# Fitting a minibinder to a TusA-related sulfurtransferase

A cysteine sits in a loop at one edge of this binding site, with a proline beside it and two helices forming the rest of the surface. The target is a TusA-related sulfurtransferase from Betaproteobacteria, and the binder is an 89-residue helical miniprotein. All the structures and binding outcomes here come from computer prediction, and none from measurement.

Target sequence: MKTLDVCGLSCPEPVVRTQAALKALPAGESLAVLADTATARDNILRTATQAGCRVRADNDGDAFRIVLTKA

Starting binder: SLERRFREILEELARRHPDQREMAGLVLRYGEELRRESEEAFRELLEVFVDEAREVRGAEGEPESPARNFLLDLGDAIDRLREEVERAR

A model of the two together, with the target as the first chain:
């Protein structure tokens, strides 16, 4: 599973970089995204869900770990 | 067309924000690709940009930065684009 780290990045970069990674992701595969703000987590979840991904987010220390599975 | 207007907006933002030219290019590229795949997903992406811009604008006392200025202009430009789309229906 590939991991994309967007911690420390200013909006809109976390969402934009996640969309870029999802475009390269083969169908059925998963991407882990590390984000350090609730805003980034929520907006990554919103956009990935609308793009058709299955989504899950968990806390990972002081950050969030988001798993996106491309349909 | 909507795709042409989106491109014009991001090209203008890249000129006005030379420090953010790479980010403007990414927004344009992946916004166009997303629109071709799903208009609904594209609209949600635009709503996210507007929401992020509004959050940053409401955060009093935050210093200016090239990234902040780009996001604010992006949000304003997207609001105008959304109004144009609504009128064209």
């Amino acid at each position: 599973m590939k991991t994309l780290d967007v911690c420390g990045l200013s909006c809109p970069e976390p969402v934009v970089r996640t969309q870029a990674a999802l475009k390269a992701l083969p169908a059925g595969e998963s991407l882990a995204v590390l984000a350090d703000t609730a805003t980034a987590r929520d907006n990554i979840l919103r956009t990935a869900t609308q793009a058709g991904c299955r989504v899950r987010a968990d806390n990972d220390g002081d950050a969030f770990r988001i798993v996106l599975t491309k349909a | 067309s909507l795709e042409r207007r989106f491109r014009e907006i991001l090209e203008e933002l890249a000129r006005r924000h030379p420090d953010q030219r790479e980010m403007a290019g990414l927004v344009l590229r992946y916004g166009e690709e997303l629109r071709r795949e799903s208009e609904e997903a594209f609209r949600e992406l635009l709503e996210v940009f507007v929401d992020e811009a509004r959050e940053v604008r409401g955060a009093e006392g935050e210093p200016e930065s090239p990234a902040r200025n780009f996001l604010l202009d992006l949000g304003d430009a997207i609001d105008r684009l959304r109004e144009e789309v609504e009128r064209a229906r």

That cysteine is the target's Cys11, followed by Pro12. The binder's second helix lies along the target helix carrying Val16 and Lys23, its third runs past Gln50, Arg46, Asn43 and Thr39, and its fourth meets the loop. Each candidate makes one or two swaps in the binder and is compared with the parent, the best design so far.

## The Val16 and Lys23 helix

What does p.Met23Arg do in the binder's second helix?

Prediction: a large loss. The parent's Met23 rests against the target's Glu13 and Val16, whereas the arginine version has no reliable docked arrangement. Arginine might seem a natural partner for Glu13, but its charged tip is probably a poor substitute for methionine beside the greasy Val16.

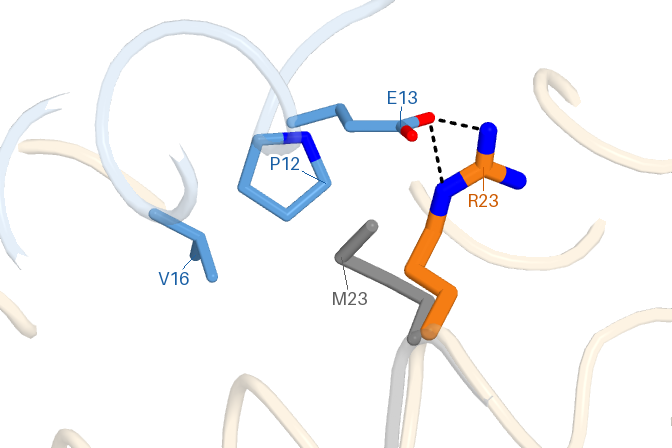
The p.Met23Arg swap near target Pro12, Glu13 and Val16, with the old side chain gray, the new one orange and target residues blue. Each close-up shows one of several predicted models, with close polar atoms joined by dashes; some don't hold up in repeat predictions, and the text doesn't count them.

How does p.Glu37Tyr fare, further along that helix?

Prediction: the candidate scores far below the parent. Glu37 forms a salt bridge with the target's Lys23, while the uncharged tyrosine only grazes target Ala51. The binder's Val27 also loses Val16, and its Tyr30 loses Lys23, suggesting that the disturbance spreads along the helix.

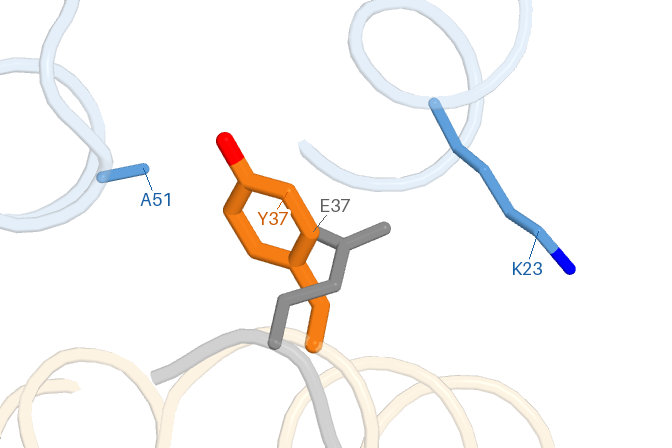
The p.Glu37Tyr swap with target Lys23 and Ala51.

## The polar patch at Thr39 and Asn43

What happens when p.Glu52Asp and p.Glu55Gln enter the third helix together?

Prediction: affinity decreases sharply in the model. Asp52 keeps the glutamate's contact with target Cys11 and its hydrogen bond to Asn43, but Gln55 gives up the hydrogen bond to Thr39 and only brushes it. Across the interface, the binder's Met23 and Val27 leave Val16, and Tyr30 leaves Lys23. Either swap could be responsible.

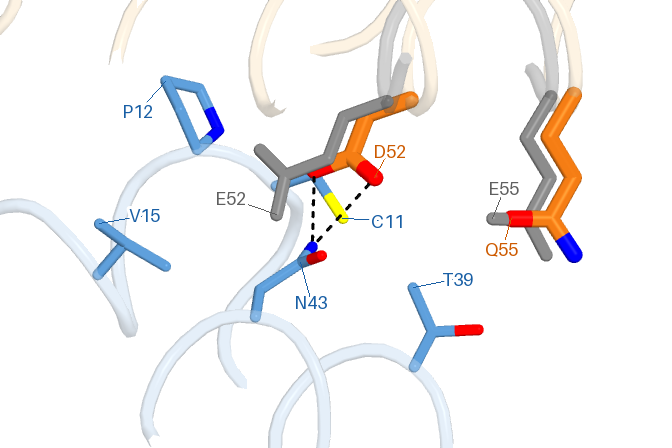
The p.Glu52Asp and p.Glu55Gln swaps with target Cys11, Pro12, Val15, Thr39 and Asn43.

And p.Glu55Ser by itself?

Prediction: this candidate is less likely to bind, by the model. Glu55 both leans on the target's Thr39 and hydrogen-bonds to it. Serine can form hydrogen bonds too, but it makes no lasting contact here, plausibly because it is too short. The binder's Glu33 also slips off Lys23.

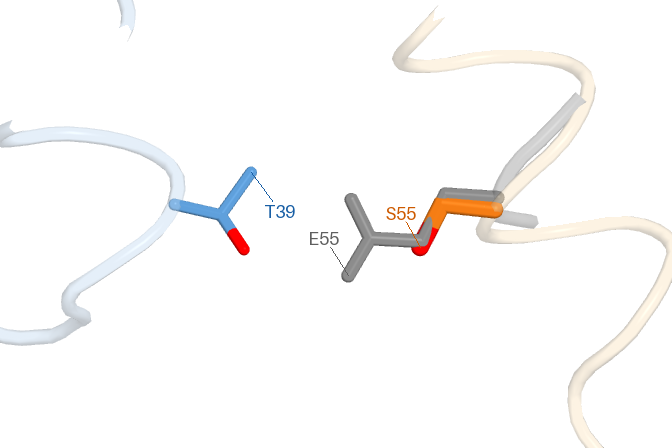
The p.Glu55Ser swap with target Thr39.

## From Lys23 to the cysteine loop

Where does p.Glu37Asn leave the design?

Prediction: far below the parent. Shorter and neutral, asparagine loses the salt bridge to the target's Lys23 and finds no stable replacement. Since tyrosine fares similarly, the missing negative charge is a reasonable explanation for both results.

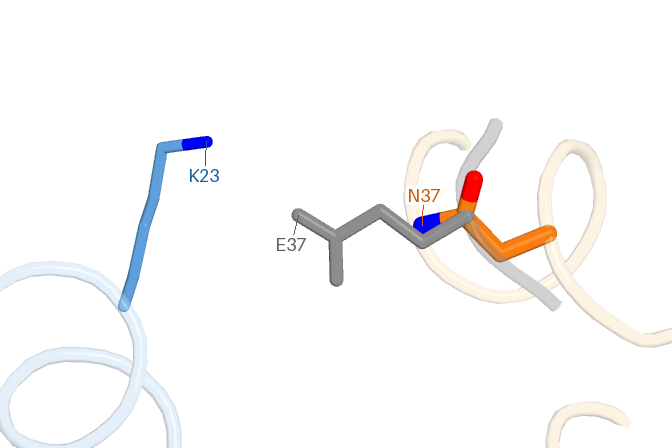
The p.Glu37Asn swap with target Lys23.

What about p.Glu33Ala in the second helix, with p.Ala67Val in the fourth?

Prediction: a steep loss, with no convincing placement on the target. In the parent, Glu33 lies against target Lys23 and Ala67 skims Ser10 and Cys11. Alanine removes reach at one site and branched valine may crowd the other, but their effects cannot be separated.

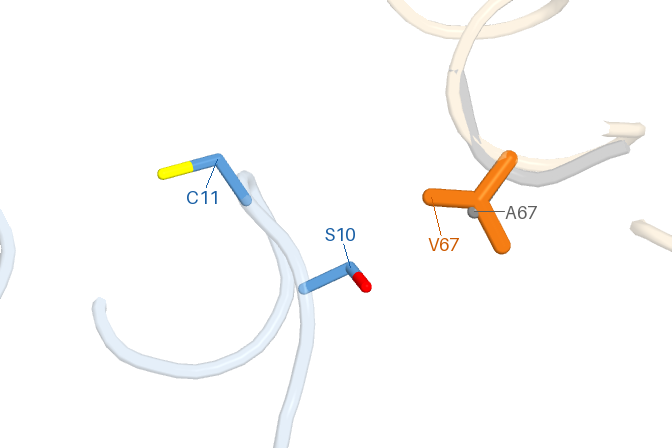
The p.Ala67Val swap, overlaid on the earlier design's pose, with target Ser10 and Cys11.

How do p.Leu13Ile in the first helix and p.Leu71Pro in the fourth compare with the parent?

Prediction: binding becomes much less likely, and the model cannot settle on a complex. Leu13 has no persistent target contact, while Leu71 covers the target's Cys11 and Pro12. Proline shortens that side chain and tends to break helices, making it the likelier cause, though isoleucine could also disturb the binder's fold.

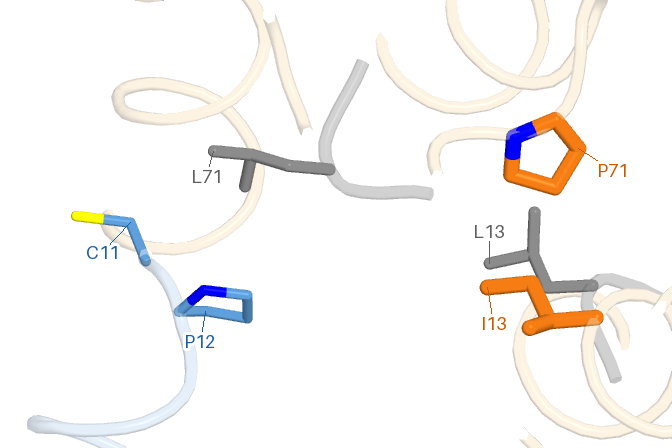
The p.Leu71Pro and p.Leu13Ile swaps, overlaid on the earlier design's pose, with target Cys11 and Pro12.

What does p.Leu71Tyr do alone?

Prediction: a large drop in modelled affinity. Leucine's fit against target Cys11 and Pro12 gives way to an uncertain pose. Aromatic rings often stack well on proline, but this spot seems to suit leucine's particular size and shape.

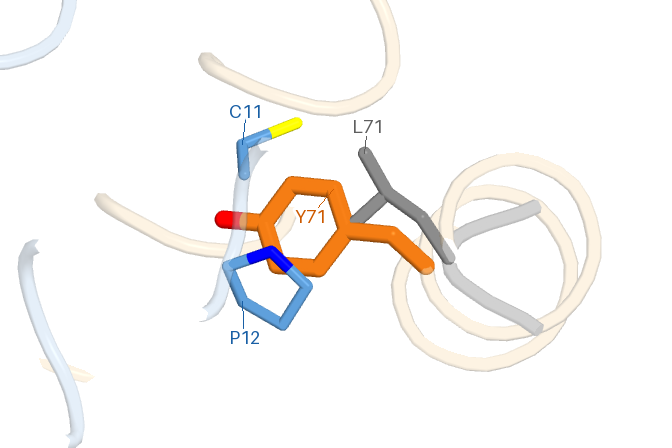
The p.Leu71Tyr swap with target Cys11 and Pro12.

How does p.Leu71Phe behave alongside p.Asp51Lys in the third helix?

Prediction: the pair scores far below the parent and docks without confidence. Asp51 normally forms a salt bridge with the target's Arg46, so lysine would put like charges together. Phenylalanine, meanwhile, brings another ring to the Cys11 and Pro12 loop. Either could explain the result.

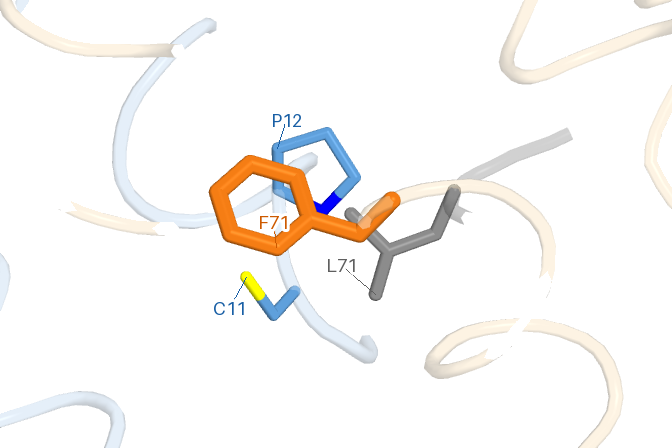
The p.Leu71Phe swap with target Cys11 and Pro12.

## The surface around Pro12 and Val16

What comes of combining p.Phe49Leu and p.Glu52Asp in the third helix?

Prediction: another heavy loss, with no dependable pose. The parent's Phe49 spans the target's Pro12 and Val16, and Glu52 reaches Cys11 and Asn43. Both swaps preserve the general chemistry while shrinking the side chain, so together they may leave the interface underfilled.

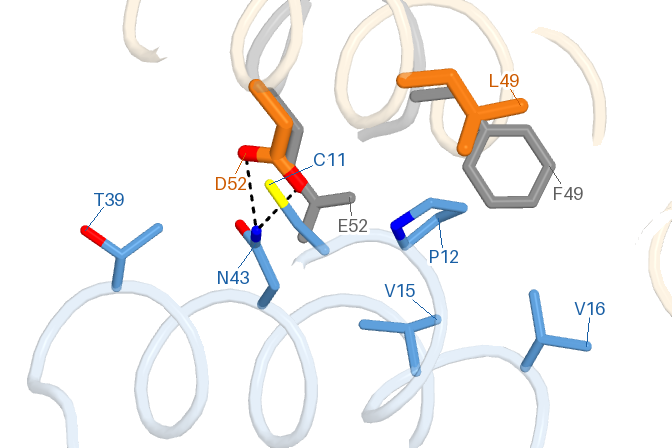
The p.Glu52Asp and p.Phe49Leu swaps with target Cys11, Pro12, Val15, Val16, Thr39 and Asn43.

What is the effect of p.Glu55Leu with the fourth-helix swap p.Phe70Val?

Prediction: computed affinity decreases greatly, and the binder's placement is unresolved. Leucine's side chain cannot reproduce Glu55's hydrogen bond to target Thr39. Valine offers less surface than Phe70, which already only skims Pro12, and each change may contribute.

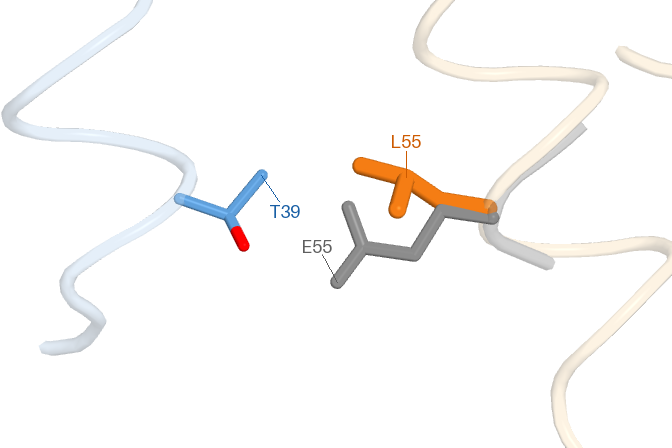
The p.Glu55Leu swap, overlaid on the earlier design's pose, with target Thr39.

How does the binder respond to p.Val27Phe plus p.Leu71Phe?

Prediction: it is far less likely to bind, by the model, and no clear pose emerges. The parent's Val27 sits on target Val16, and its Leu71 on Cys11 and Pro12. Bulky rings could hold the surfaces apart at either place, though neither swap is tested alone.

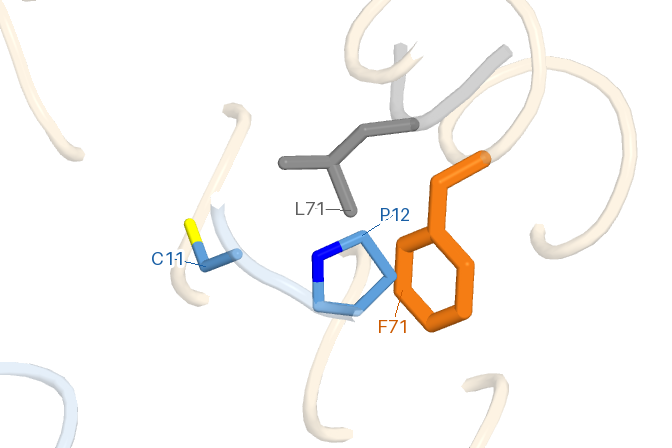
The p.Leu71Phe swap with target Cys11 and Pro12.

## The Arg46 to Gln50 stretch

What follows from p.Glu44Met in the third helix and p.Phe70Trp in the fourth?

Prediction: a gain, and this candidate becomes the parent. Met44 gives up glutamate's salt bridge to the target's Arg46, yet stays against Arg46 and Gln50 and adds Thr47. Trp70 presses on Pro12, which phenylalanine only grazed, while the binder's Val48 loses touch with Arg46.

Flexible methionine may suit the carbon-rich parts of these polar side chains, and the larger ring may improve coverage of the loop. The credit belongs to the pair.

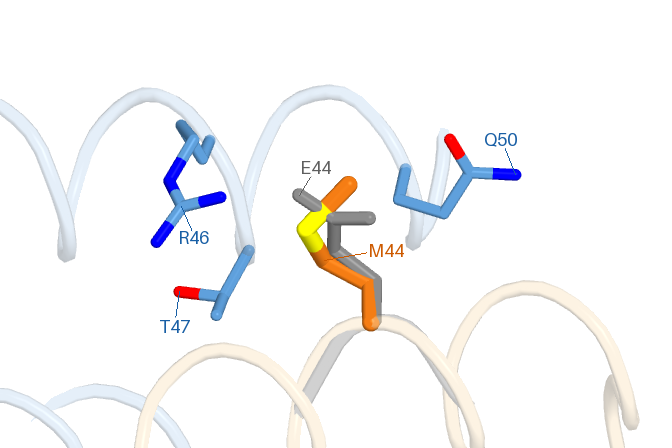
The p.Glu44Met swap with target Arg46, Thr47 and Gln50.

On this parent, what do the third-helix swaps p.Val48Leu and p.Glu55Asp do?

Prediction: a large loss, leaving no trustworthy complex. Val48 nestles among the target's Val15, Asn43 and Thr47, where an extra carbon may not fit. Aspartate keeps Glu55's charge but may fall short of Thr39. The two possibilities remain entangled.

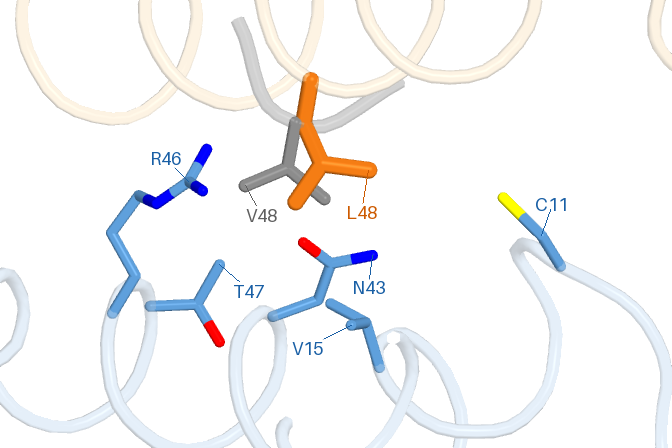
The p.Val48Leu swap with target Cys11, Val15, Asn43, Arg46 and Thr47.

## Around Gln19, Val15 and Cys11

What happens with p.Tyr30Ala in the second helix?

Prediction: the candidate scores above the parent and replaces it, keeping Met44 and Trp70. Tyr30 lay against the target's Ala20 and Lys23, whereas alanine only brushes Gln19. Trp70 also loses its close fit on Pro12.

The contacts alone do not explain this predicted gain. Alanine favors helices, and removing the ring might let this one seat more comfortably.

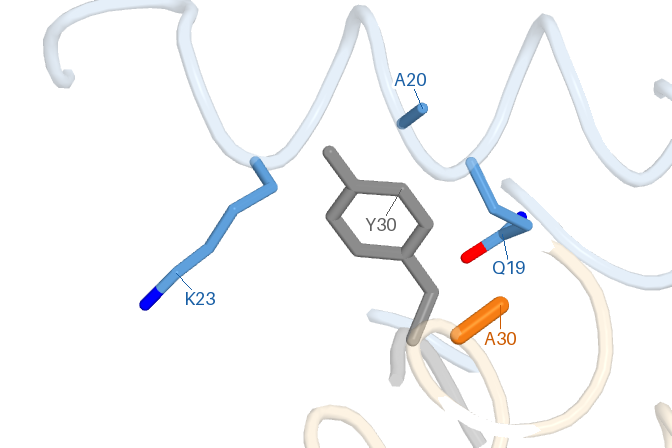
The p.Tyr30Ala swap with target Gln19, Ala20 and Lys23.

How do p.Leu45Phe and p.Glu52Lys fare in the third helix?

Prediction: modelled affinity decreases markedly. Phe45 settles on target Val15 and Val16, where leucine only skimmed Val15, Gln19 and Thr47. Lys52 retains Cys11 but loses Asn43, hydrogen bond included.

The interface rearranges too: the binder's Met23 gains Pro12, Leu26 gains Val16 and Ala30 gains Gln19, while Met23 and Val27 leave Val16 and Glu40 leaves Gln50. The new contacts apparently do not make up for those displaced.

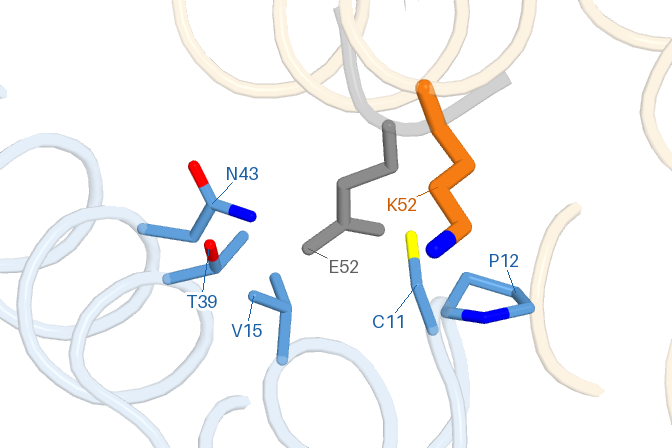
The p.Glu52Lys swap with target Cys11, Pro12, Val15, Thr39 and Asn43.

What about p.Glu52Val together with p.Leu71Met?

Prediction: the pair scores far below the parent. Val52 still meets target Cys11 but cannot hydrogen-bond to Asn43, and Met71 only grazes the loop that leucine covered. The binder's Leu34 picks up Gln19, but Met23 and Val27 lose Val16, and Val48 loses Val15. Hydrophobic character alone seems insufficient for this pair of positions.

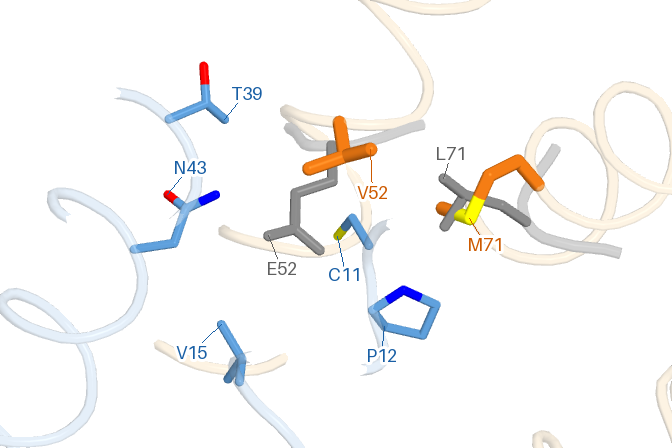
The p.Glu52Val and p.Leu71Met swaps with target Cys11, Pro12, Val15, Thr39 and Asn43.

## What this target wants

The best design carries p.Tyr30Ala, p.Glu44Met and p.Phe70Trp. It scores above the starting binder, and its predicted interface is confident.

Final binder: SLERRFREILEELARRHPDQREMAGLVLRAGEELRRESEEAFRMLLEVFVDEAREVRGAEGEPESPARNWLLDLGDAIDRLREEVERAR

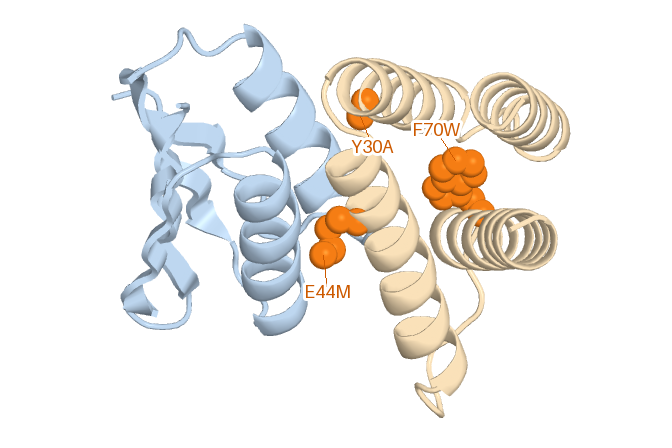
The final complex, with the target pale blue, the binder pale orange and side chains that differ from the start as orange spheres.

The predictions favor closely sized nonpolar side chains on the binder: Met23 and Val27 on target Val16, Phe49 across Pro12 and Val16, Val48 among Val15, Asn43 and Thr47, and Leu71 on Cys11 and Pro12. They also favor a small alanine at binder position 30, and Met44 along Arg46, Thr47 and Gln50 in combination with Trp70.

Around that core, they favor acidic residues with enough reach. The binder's Glu52 and Glu55 hydrogen-bond to Asn43 and Thr39, while its Glu47 and Asp51 form salt bridges with Arg46. Glu37 is worth keeping near Lys23, although that salt bridge is not among the final design's contacts.

Single swaps argue against arginine at binder position 23, tyrosine or asparagine at 37, serine at 55 and tyrosine at 71. Paired swaps suggest, less firmly, avoiding lysine at 51 or 52, shorter side chains at 49 or 52, and extra bulk at 27, 45 or 48.